The target is a thioredoxin-like fold domain-containing protein from a Caldilineaceae bacterium: MIPNNIRVDDIYIDDICVDIYVADHCPICVYSHEMAEFIRAQFPAVILRVINIEAGRELIPEAVFATPTYMLNGRVWSLGNPSPAQVSEKLHRLLVETGREEVTT

The starting binder is an antibody Fv: VH: EVQLVESGGGLVKPGGSLRLSCAASGFTFSDYIMSWVRQTPEKRLEWVATITPGGSGIYFPDSVQGRFTISRDNAKNSLYLQMNSLRAEDTAVYYCARDGDYEEYVLYPSWGQGTTVTVSS VL: DIVMTQTPLSLSVTPGQPASISCKSSQSLFNPIYNGLLNWYLQKPGQSPQLLIYLASNRASGVPDRFSGSGSGTDFTLKISRVEAEDVGVYYCLQALEFPVTFGGGTKVEIK

The two are predicted to dock like this:
């Protein structure tokens, strides 16, 4: 019997997960840290992780070959930093589609 | 049109303190990473400090770490640099600089006119 | 820290002739997303620096097409196809790959 909700790394199948891969001493990643704070503030329903590829704590997906890299539910979303407007549009749409945010007129 | 106007420079003795200000206009100041860059009398350019839009990310080179503090007041469109324990090698023209848009990664497309700091006995 | 070395230290150019400035870094400035993380700035006499080229080869807004940037890895070049009087000043390269971000020592361009 297979459970309906399989837990892997505290992530459930219906969650919207954003992973931002960064590195130490990375001036480009300054923008990524600011984007992380933006997402935390504006989209609290999103599971956000900022992962330092040099910290050695996590397996780094093969698709992450440079920093910063943004992943959405395990798939590359952006190579390099997207704009706050692009992020807002994408996450608003996903939250509406999952019934977690109302459509704004 | 982006405008950055520095002020607060002057003559100060070694070990003294000075506070620089930068008044910004012509853009949404609260959306941008801001930096200080200095130019020594020998005309070398050196990065001095960077602060994120929300103020939570703050970065310094080793040469000023622990002596300089960067802050911003987004309601007043103002950037600040507090300089303590000043040394002769801190003598420079100090520029306020704005970073570019997130997605293009354009560093320092806009600079102020600079304010002169002289550290001398 | 990444050391940026510019050559020549100064350059005297007849109006209308080409000029070429070299910038070499102590380590590669390659990034798979952005390519070469090197910028060029011009400081005209009595002015603050102004951006000319970003990411090795992209001209900033309003910069004439006589300015071009090229290079990769550790070796970068700024070319001015026909030098004009308004091009006088000190040219600086900047690496944007890692903190501390560092500038080259400058190349002074004069008209003779």
């Amino acid at each position: 019997m297979i459970p309906n909700n399989i837990r892997v790394d505290d992530i459930y199948i219906d969650d919207i997960c954003v992973d931002i891969y960064v590195a130490d001493h990375c001036p480009i990643c300054v923008y990524s840290h600011e984007m992380a704070e933006f997402i935390r503030a504006q989209f609290p329903a999103v599971i956000l992780r900022v992962i330092n590829i040099e910290a050695g704590r996590e397996l780094i997906p093969e698709a992450v070959f440079a920093t910063p890299t943004y992943m959405l539910n395990g798939r590359v979303w952006s190579l390099g930093n997207p704009s706050p407007a692009q992020v807002s549009e994408k996450l608003h749409r996903l939250l509406v589609e999952t019934g977690r945010e109302e459509v704004t007129t | 049109e982006v405008q950055l106007v520095e002020s607060g420079g002057g003559l100060v003795k070694p070990g003294g303190s000075l506070r620089l200000s930068c008044a910004a206009s012509g853009f949404t100041f609260s959306d941008y990473i801001m930096s200080w860059v200095r130019q020594t009398p020998e005309k070398r350019l050196e990065w001095v400090a960077t602060i994120t839009p929300g103020g939570s990310g703050i970065y310094f080179p080793d040469s000023v770490q622990g002596r300089f503090t960067i802050s911003r007041d987004n309601a007043k469109n103002s950037l600040y640099l507090q300089m303590n324990s000043l040394r002769a090698e801190d003598t420079a023209v100090y520029y306020c600089a704005r970073d570019g848009d997130y997605e293009e990664y354009v560093l320092y497309p806009s600079w102020g006119q600079g304010t002169t700091v002289t550290v001398s006995s | 820290d990444i050391v940026m070395t510019q050559t020549p230290l100064s350059l005297s150019v007849t109006p209308g002739q080409p000029a070429s400035i070299s910038c070499k870094s102590s380590q590669s400035l390659f990034n798979p997303i952005y390519n070469g993380l090197l910028n060029w700035y011009l400081q005209k006499p009595g002015q603050s620096p102004q951006l000319l080229i970003y990411l090795a080869s992209n001209r900033a807004s309003g910069v004439p097409d006589r300015f071009s940037g090229s290079g990769s890895g550790t070796d970068f070049t700024l070319k001015i196809s026909r030098v004009e009087a308004e091009d006088v000043g000190v040219y600086y390269c900047l690496q944007a790959l890692e903190f501390p971000v560092t500038f080259g020592g400058g190349t002074k361009v004069e008209i003779k």

The site centres on a helical stretch of the target carrying P27, I28, V30, Y31, E34 and M35, together with H25 and the segments F65 to P68 and L79 to Q86. The heavy chain mainly covers the helix around target Y31. The light chain meets target H25 and P27 through CDR-L3, and target I28, F65, A66 and L79 through CDR-L1.

Residues are numbered sequentially along each chain, not by an antibody scheme. All structures and outcomes here are computed predictions, and none comes from an experiment. Each variant is built on and compared with the current lead, initially the starting design.

## Variant 1: two hydroxyl-bearing residues

Problem: What do heavy-chain S56→T and Y102→F do together?

Solution: Predicted binding is weaker. Heavy-chain T56 gains a hydrogen bond to target E37, heavy-chain F102 keeps the tyrosine's packing on target Y31, E34, M35 and P84, and light-chain Y34 adds a hydrogen bond to the target N81 backbone. These contacts do not explain the decline, and neither edit can be singled out.

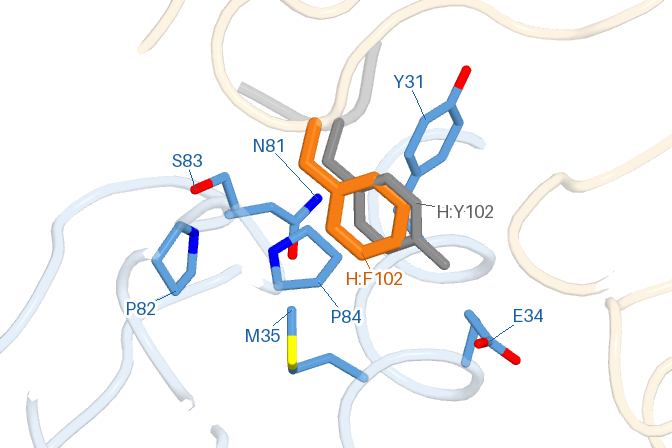
Heavy-chain Y102→F, with the old side chain gray, the new one orange, and target residues including Y31, E34, M35 and P84 blue. Dashes in these pictures mark polar contacts in a single prediction; the description keeps to bonds found in a majority of the models.

## Variant 2: histidine in CDR-H3

Problem: How does heavy-chain Y105→H fare?

Solution: The modelled interaction gets weaker. The tyrosine lies against target P27, I28 and Y31, whereas histidine leaves all three for target N81. Light-chain Y34 gains a hydrogen bond to that residue's backbone, but this probably cannot repay the loss of cover over a largely nonpolar patch.

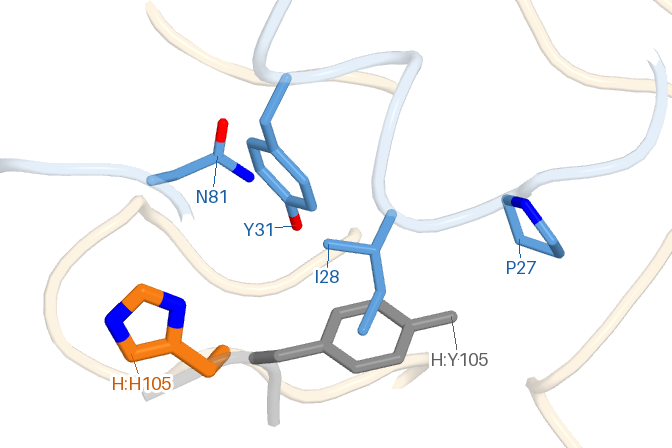
Heavy-chain Y105→H with target P27, I28, Y31 and N81.

## Variant 3: a longer side chain in CDR-L3

Problem: What follows from light-chain V101→M?

Solution: The variant is inferior by the score. Both side chains rest on target P27, and the heavy-chain G54 backbone gains a hydrogen bond to target E34, so the contacts show no obvious loss. Flexible methionine may cost more to hold in place than compact valine.

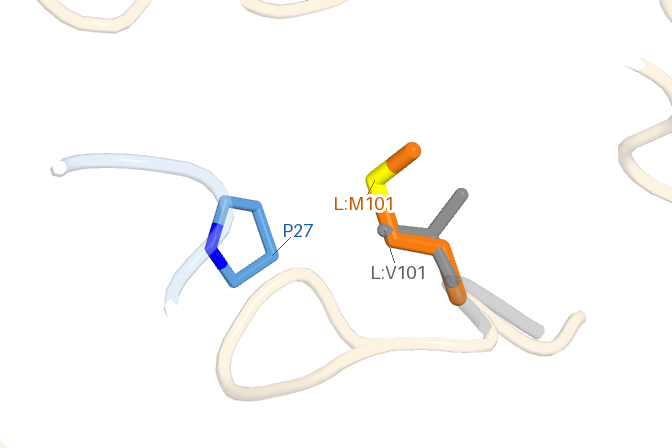
Light-chain V101→M beside target P27.

## Variant 4: leucine in CDR-L1

Problem: What is the effect of light-chain Y34→L?

Solution: Predicted binding is much weaker. The tyrosine packs against target I28, and with leucine the complex can no longer be placed reliably. Since leucine is also hydrophobic, the position may depend on the ring's shape, reach or hydroxyl.

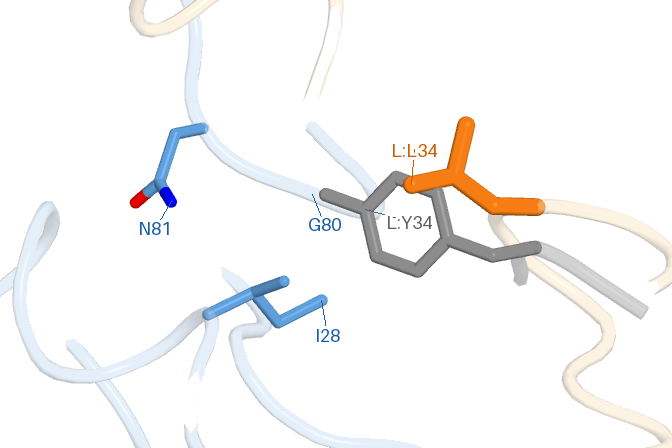
Light-chain Y34→L with target I28, G80 and N81.

## Variant 5: one edit in each chain

Problem: What happens when heavy-chain Y102→H joins light-chain P32→A?

Solution: The pair is predicted to weaken binding greatly. In the current lead, heavy-chain Y102 spans target Y31, E34, M35 and P84, while light-chain P32 sits on target F65 and A66. The variant has no dependable bound structure. Both edits reduce nonpolar surface, and either could be responsible.

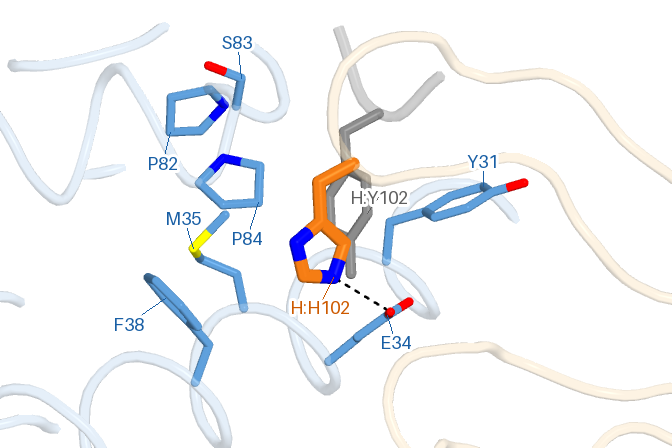
Heavy-chain Y102→H near target Y31, E34, M35, F38 and P84.

## Variant 6: a ring in CDR-H1

Problem: How does heavy-chain I33→F affect the design?

Solution: It is expected to be a far weaker binder. Isoleucine fits against target V30 and Y31, but with phenylalanine the binding arrangement becomes uncertain. The rigid ring plausibly needs more room than the helix surface leaves.

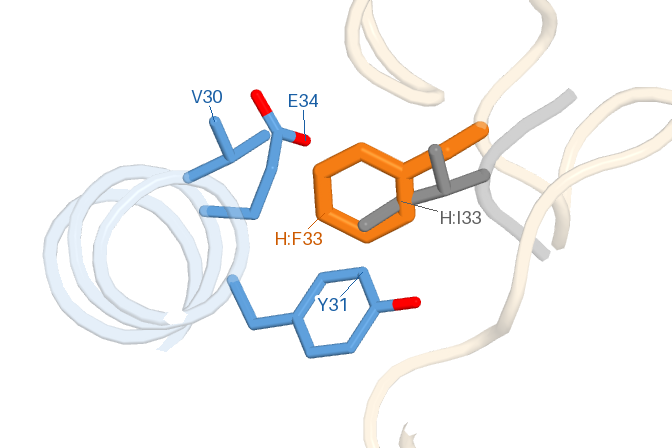
Heavy-chain I33→F with target V30, Y31 and E34.

## Variant 7: two asparagines

Problem: What comes of heavy-chain D101→N with Y102→N?

Solution: The modelled interaction gets much weaker. Heavy-chain D101 only grazes target Y31, while its tyrosine neighbour bridges the helix and target P84. The new contacts cannot be trusted. Trading that broad ring for a small amide seems the likelier cause, although the pair does not isolate it.

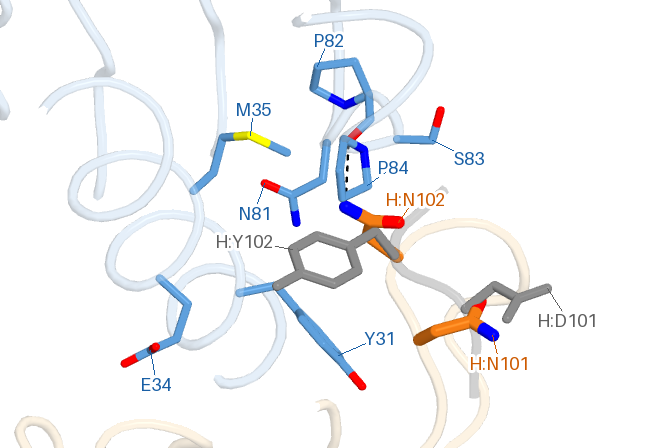
Heavy-chain D101→N and Y102→N near target Y31, E34, M35 and P84.

## Variant 8: two alanines

Problem: How does the design respond to heavy-chain I33→A and Y59→A?

Solution: It is far inferior by the score. Both original side chains press on target V30, and the isoleucine also meets target Y31. No convincing complex emerges with the alanines, whose methyl groups are probably too short to cover this surface. The share of each edit is unknown.

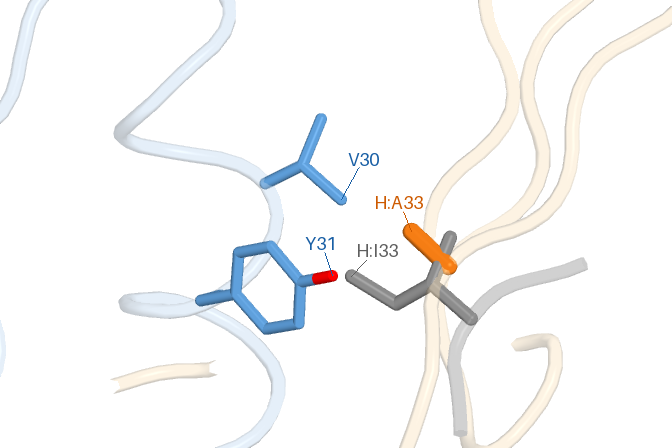
Heavy-chain I33→A with target V30 and Y31.

## Variant 9: a charge in CDR-L3

Problem: What does light-chain E98→A change?

Solution: Predicted binding is about the same, and the edit is not kept. Glutamate and alanine each merely brush target H25 and P27, suggesting that the carboxylate contributes little. Light-chain Y34 gains a hydrogen bond to the target N81 backbone without evident net benefit.

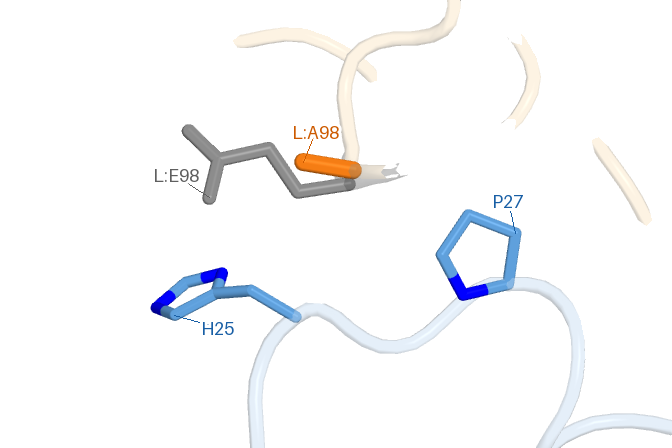
Light-chain E98→A beside target H25 and P27.

## Variant 10: valine in CDR-L1

Problem: What results from light-chain P32→V?

Solution: The edit is predicted to weaken binding sharply. Proline contacts target F65 and A66, whereas the valine variant settles into no reliable position on the target. Valine is nonpolar too, so proline's compact ring or its restraint of the loop backbone may be what matters.

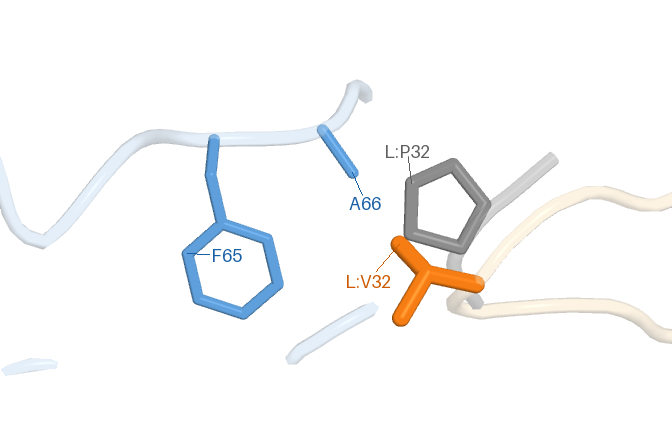
Light-chain P32→V with target F65 and A66.

## Variant 11: phenylalanine and arginine

Problem: What happens when heavy-chain I33→F is combined with G54→R?

Solution: Predicted binding is far weaker. Originally heavy-chain I33 packs against target V30 and Y31, and heavy-chain G54 just reaches target E34. Arginine could in principle pair with that glutamate, but the structure is too uncertain to tell. The phenylalanine alone causes a large decline in variant 6, so the arginine's effect remains open.

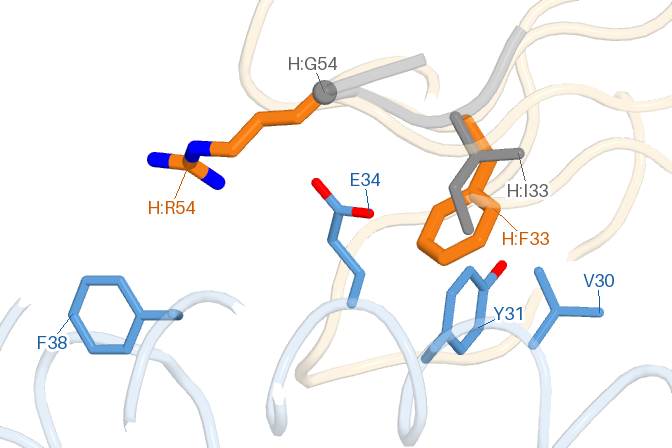
Heavy-chain I33→F and G54→R with target V30, Y31, E34 and F38.

## Variant 12: two positions in CDR-H2

Problem: How do heavy-chain G54→A and S56→D fare?

Solution: The variant is expected to be a weaker binder. Alanine, like glycine, hardly touches target E34. The aspartate replaces a glancing contact to target E37 with a negative charge close to both target E34 and E37. Repulsion is a reasonable explanation, though the alanine may contribute. Extra packing of heavy-chain Y102 on target S83 does not compensate.

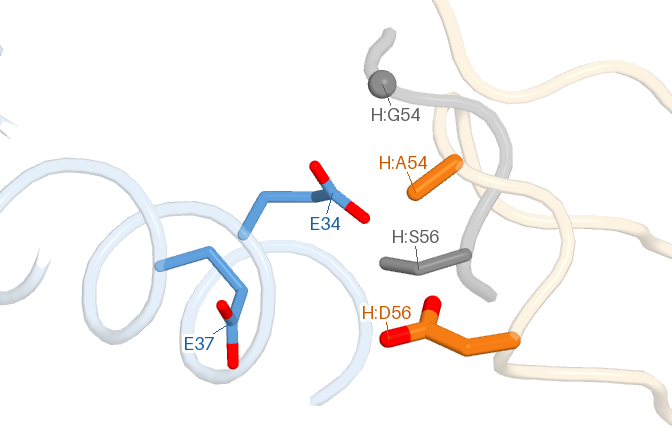
Heavy-chain G54→A and S56→D beside target E34 and E37.

## Variant 13: two light-chain loops

Problem: What do light-chain I33→H and F99→W do together?

Solution: The modelled interaction is essentially unchanged in strength, so the starting design remains the current lead. Histidine keeps the contacts with target A66, L79 and G80, adds target F65, and hydrogen-bonds to target T69 and the backbones of A66 and P68. Light-chain N31 and Y34 also gain hydrogen bonds.

Tryptophan preserves the backbone hydrogen bond to target H25 but gives up packing on target C26 and V30, while heavy-chain Y102 loses target P84. The gains and losses may cancel.

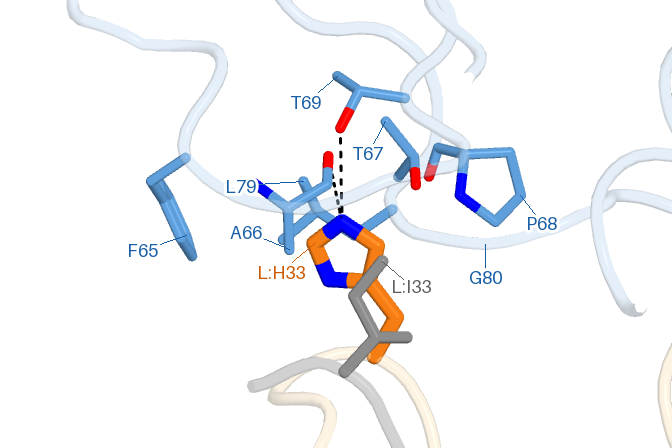
Light-chain I33→H among target F65, A66, P68, T69, L79 and G80.

## Variant 14: histidine in CDR-L1

Problem: What is the effect of light-chain N31→H?

Solution: Predicted binding is stronger, and this variant becomes the current lead. Asparagine only skims target I28 and T67. Histidine packs against the former and hydrogen-bonds to the backbone of the latter. Its ring seems to suit a spot where a nonpolar side chain lies beside an available backbone group.

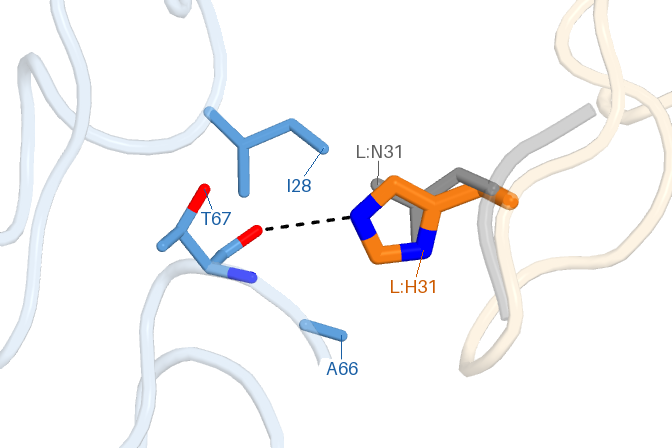
Light-chain N31→H with target I28, A66 and T67.

## Variant 15: serine and proline

Problem: With light-chain H31 in place, what follows from heavy-chain T52→S and Y105→P?

Solution: The modelled interaction gets much stronger, and both edits enter the current lead. Serine, like threonine, makes only slight contact with target V30 and E34. Proline retains the tyrosine's packing on target I28 but leaves target P27.

The gains appear elsewhere: heavy-chain P53 reaches target Y31, heavy-chain Y102 reaches target N81, and heavy-chain E103 hydrogen-bonds to target Q86. Light-chain H31 meanwhile loses its packing on target I28. Proline may shape CDR-H3 so that nearby residues fit more closely, but the credit cannot be divided between the edits.

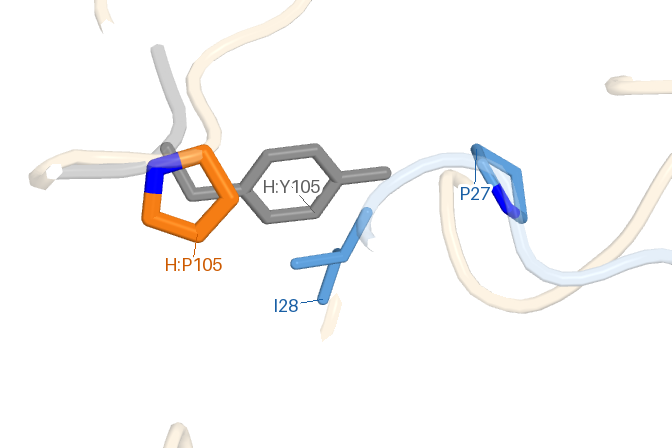
Heavy-chain Y105→P with target P27 and I28.

## Variant 16: a charge in CDR-H3

Problem: How does heavy-chain D101→S affect the design?

Solution: It is about level by the score, and the current lead stays. Either side chain makes only marginal contact with target Y31. The charge appears dispensable here, which fits the suspicion that variant 7 suffers mainly from losing its tyrosine.

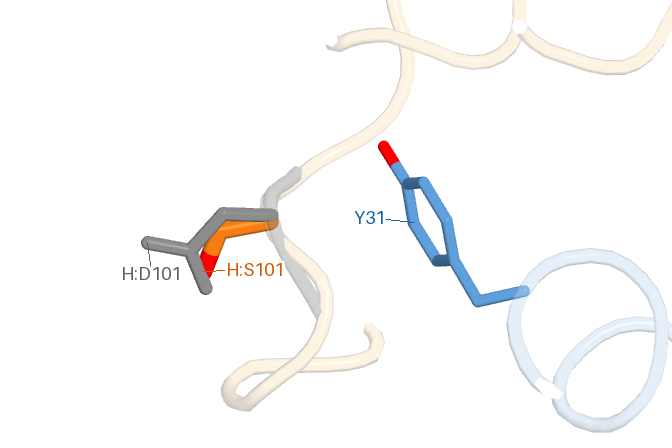
Heavy-chain D101→S beside target Y31.

## Variant 17: proline in CDR-H3

Problem: What comes of heavy-chain Y102→P?

Solution: The edit is predicted to weaken binding and is dropped. Tyrosine touches target Y31, M35, N81 and P84, of which proline keeps only Y31. Heavy-chain E103 also loses its packing on target S83 and its hydrogen bond to target Q86. The large ring probably both bridges these target segments and helps position its neighbour.

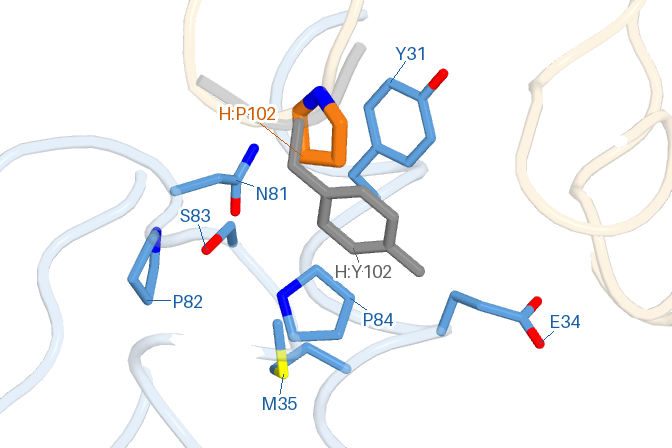
Heavy-chain Y102→P near target Y31, M35, N81, S83 and P84.

## The resulting design

Variant 15 is the best overall. It carries light-chain N31→H with heavy-chain T52→S and Y105→P, is expected to be a much stronger binder than the starting design, and has a confidently modelled interface.

Its sequence is: VH: EVQLVESGGGLVKPGGSLRLSCAASGFTFSDYIMSWVRQTPEKRLEWVATISPGGSGIYFPDSVQGRFTISRDNAKNSLYLQMNSLRAEDTAVYYCARDGDYEEPVLYPSWGQGTTVTVSS VL: DIVMTQTPLSLSVTPGQPASISCKSSQSLFHPIYNGLLNWYLQKPGQSPQLLIYLASNRASGVPDRFSGSGSGTDFTLKISRVEAEDVGVYYCLQALEFPVTFGGGTKVEIK

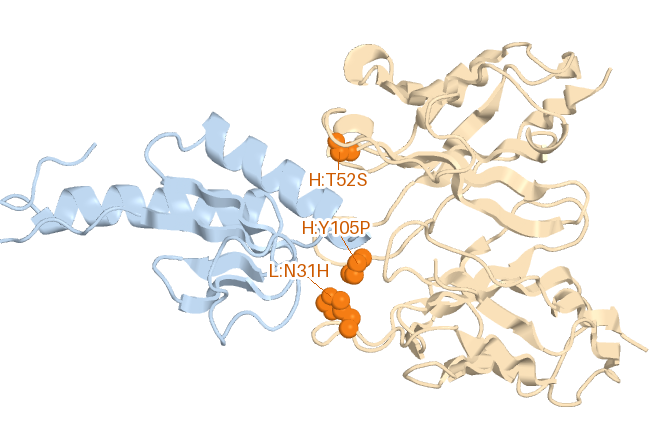
The whole final complex, with the target pale blue, the binder pale orange and side chains that differ from the start as orange spheres.

## What this target wants

The predictions favor closely fitted, largely nonpolar cover for the target helix. Heavy-chain I33, P53 and Y59 cover target V30 and Y31, while heavy-chain P105 and light-chain Y34 and L37 surround target I28. Light-chain F99 packs against target P27 and pairs its backbone with that of target H25. Heavy-chain 33 appears to need a medium-sized aliphatic residue, and light-chain 101 a compact one.

They also favor links to the neighbouring segments: tyrosine at heavy-chain 102 reaching target N81 and P84, glutamate at heavy-chain 103 bonding to target Q86, proline at light-chain 32 against target F65 and A66, and histidine at light-chain 31 bonding to the target T67 backbone. Heavy-chain S52 and P105 are supported as a pair, while light-chain 98 and heavy-chain 101 tolerate losing their charge.

The predictions argue against phenylalanine at heavy-chain 33, trimming heavy-chain 33 and 59 together, histidine at heavy-chain 105, and giving up light-chain P32, light-chain Y34 or heavy-chain Y102. Negative charge near target E34 and E37 is probably best avoided too. Extra hydrogen bonds do not by themselves ensure stronger predicted binding, so each should be weighed against any packing lost.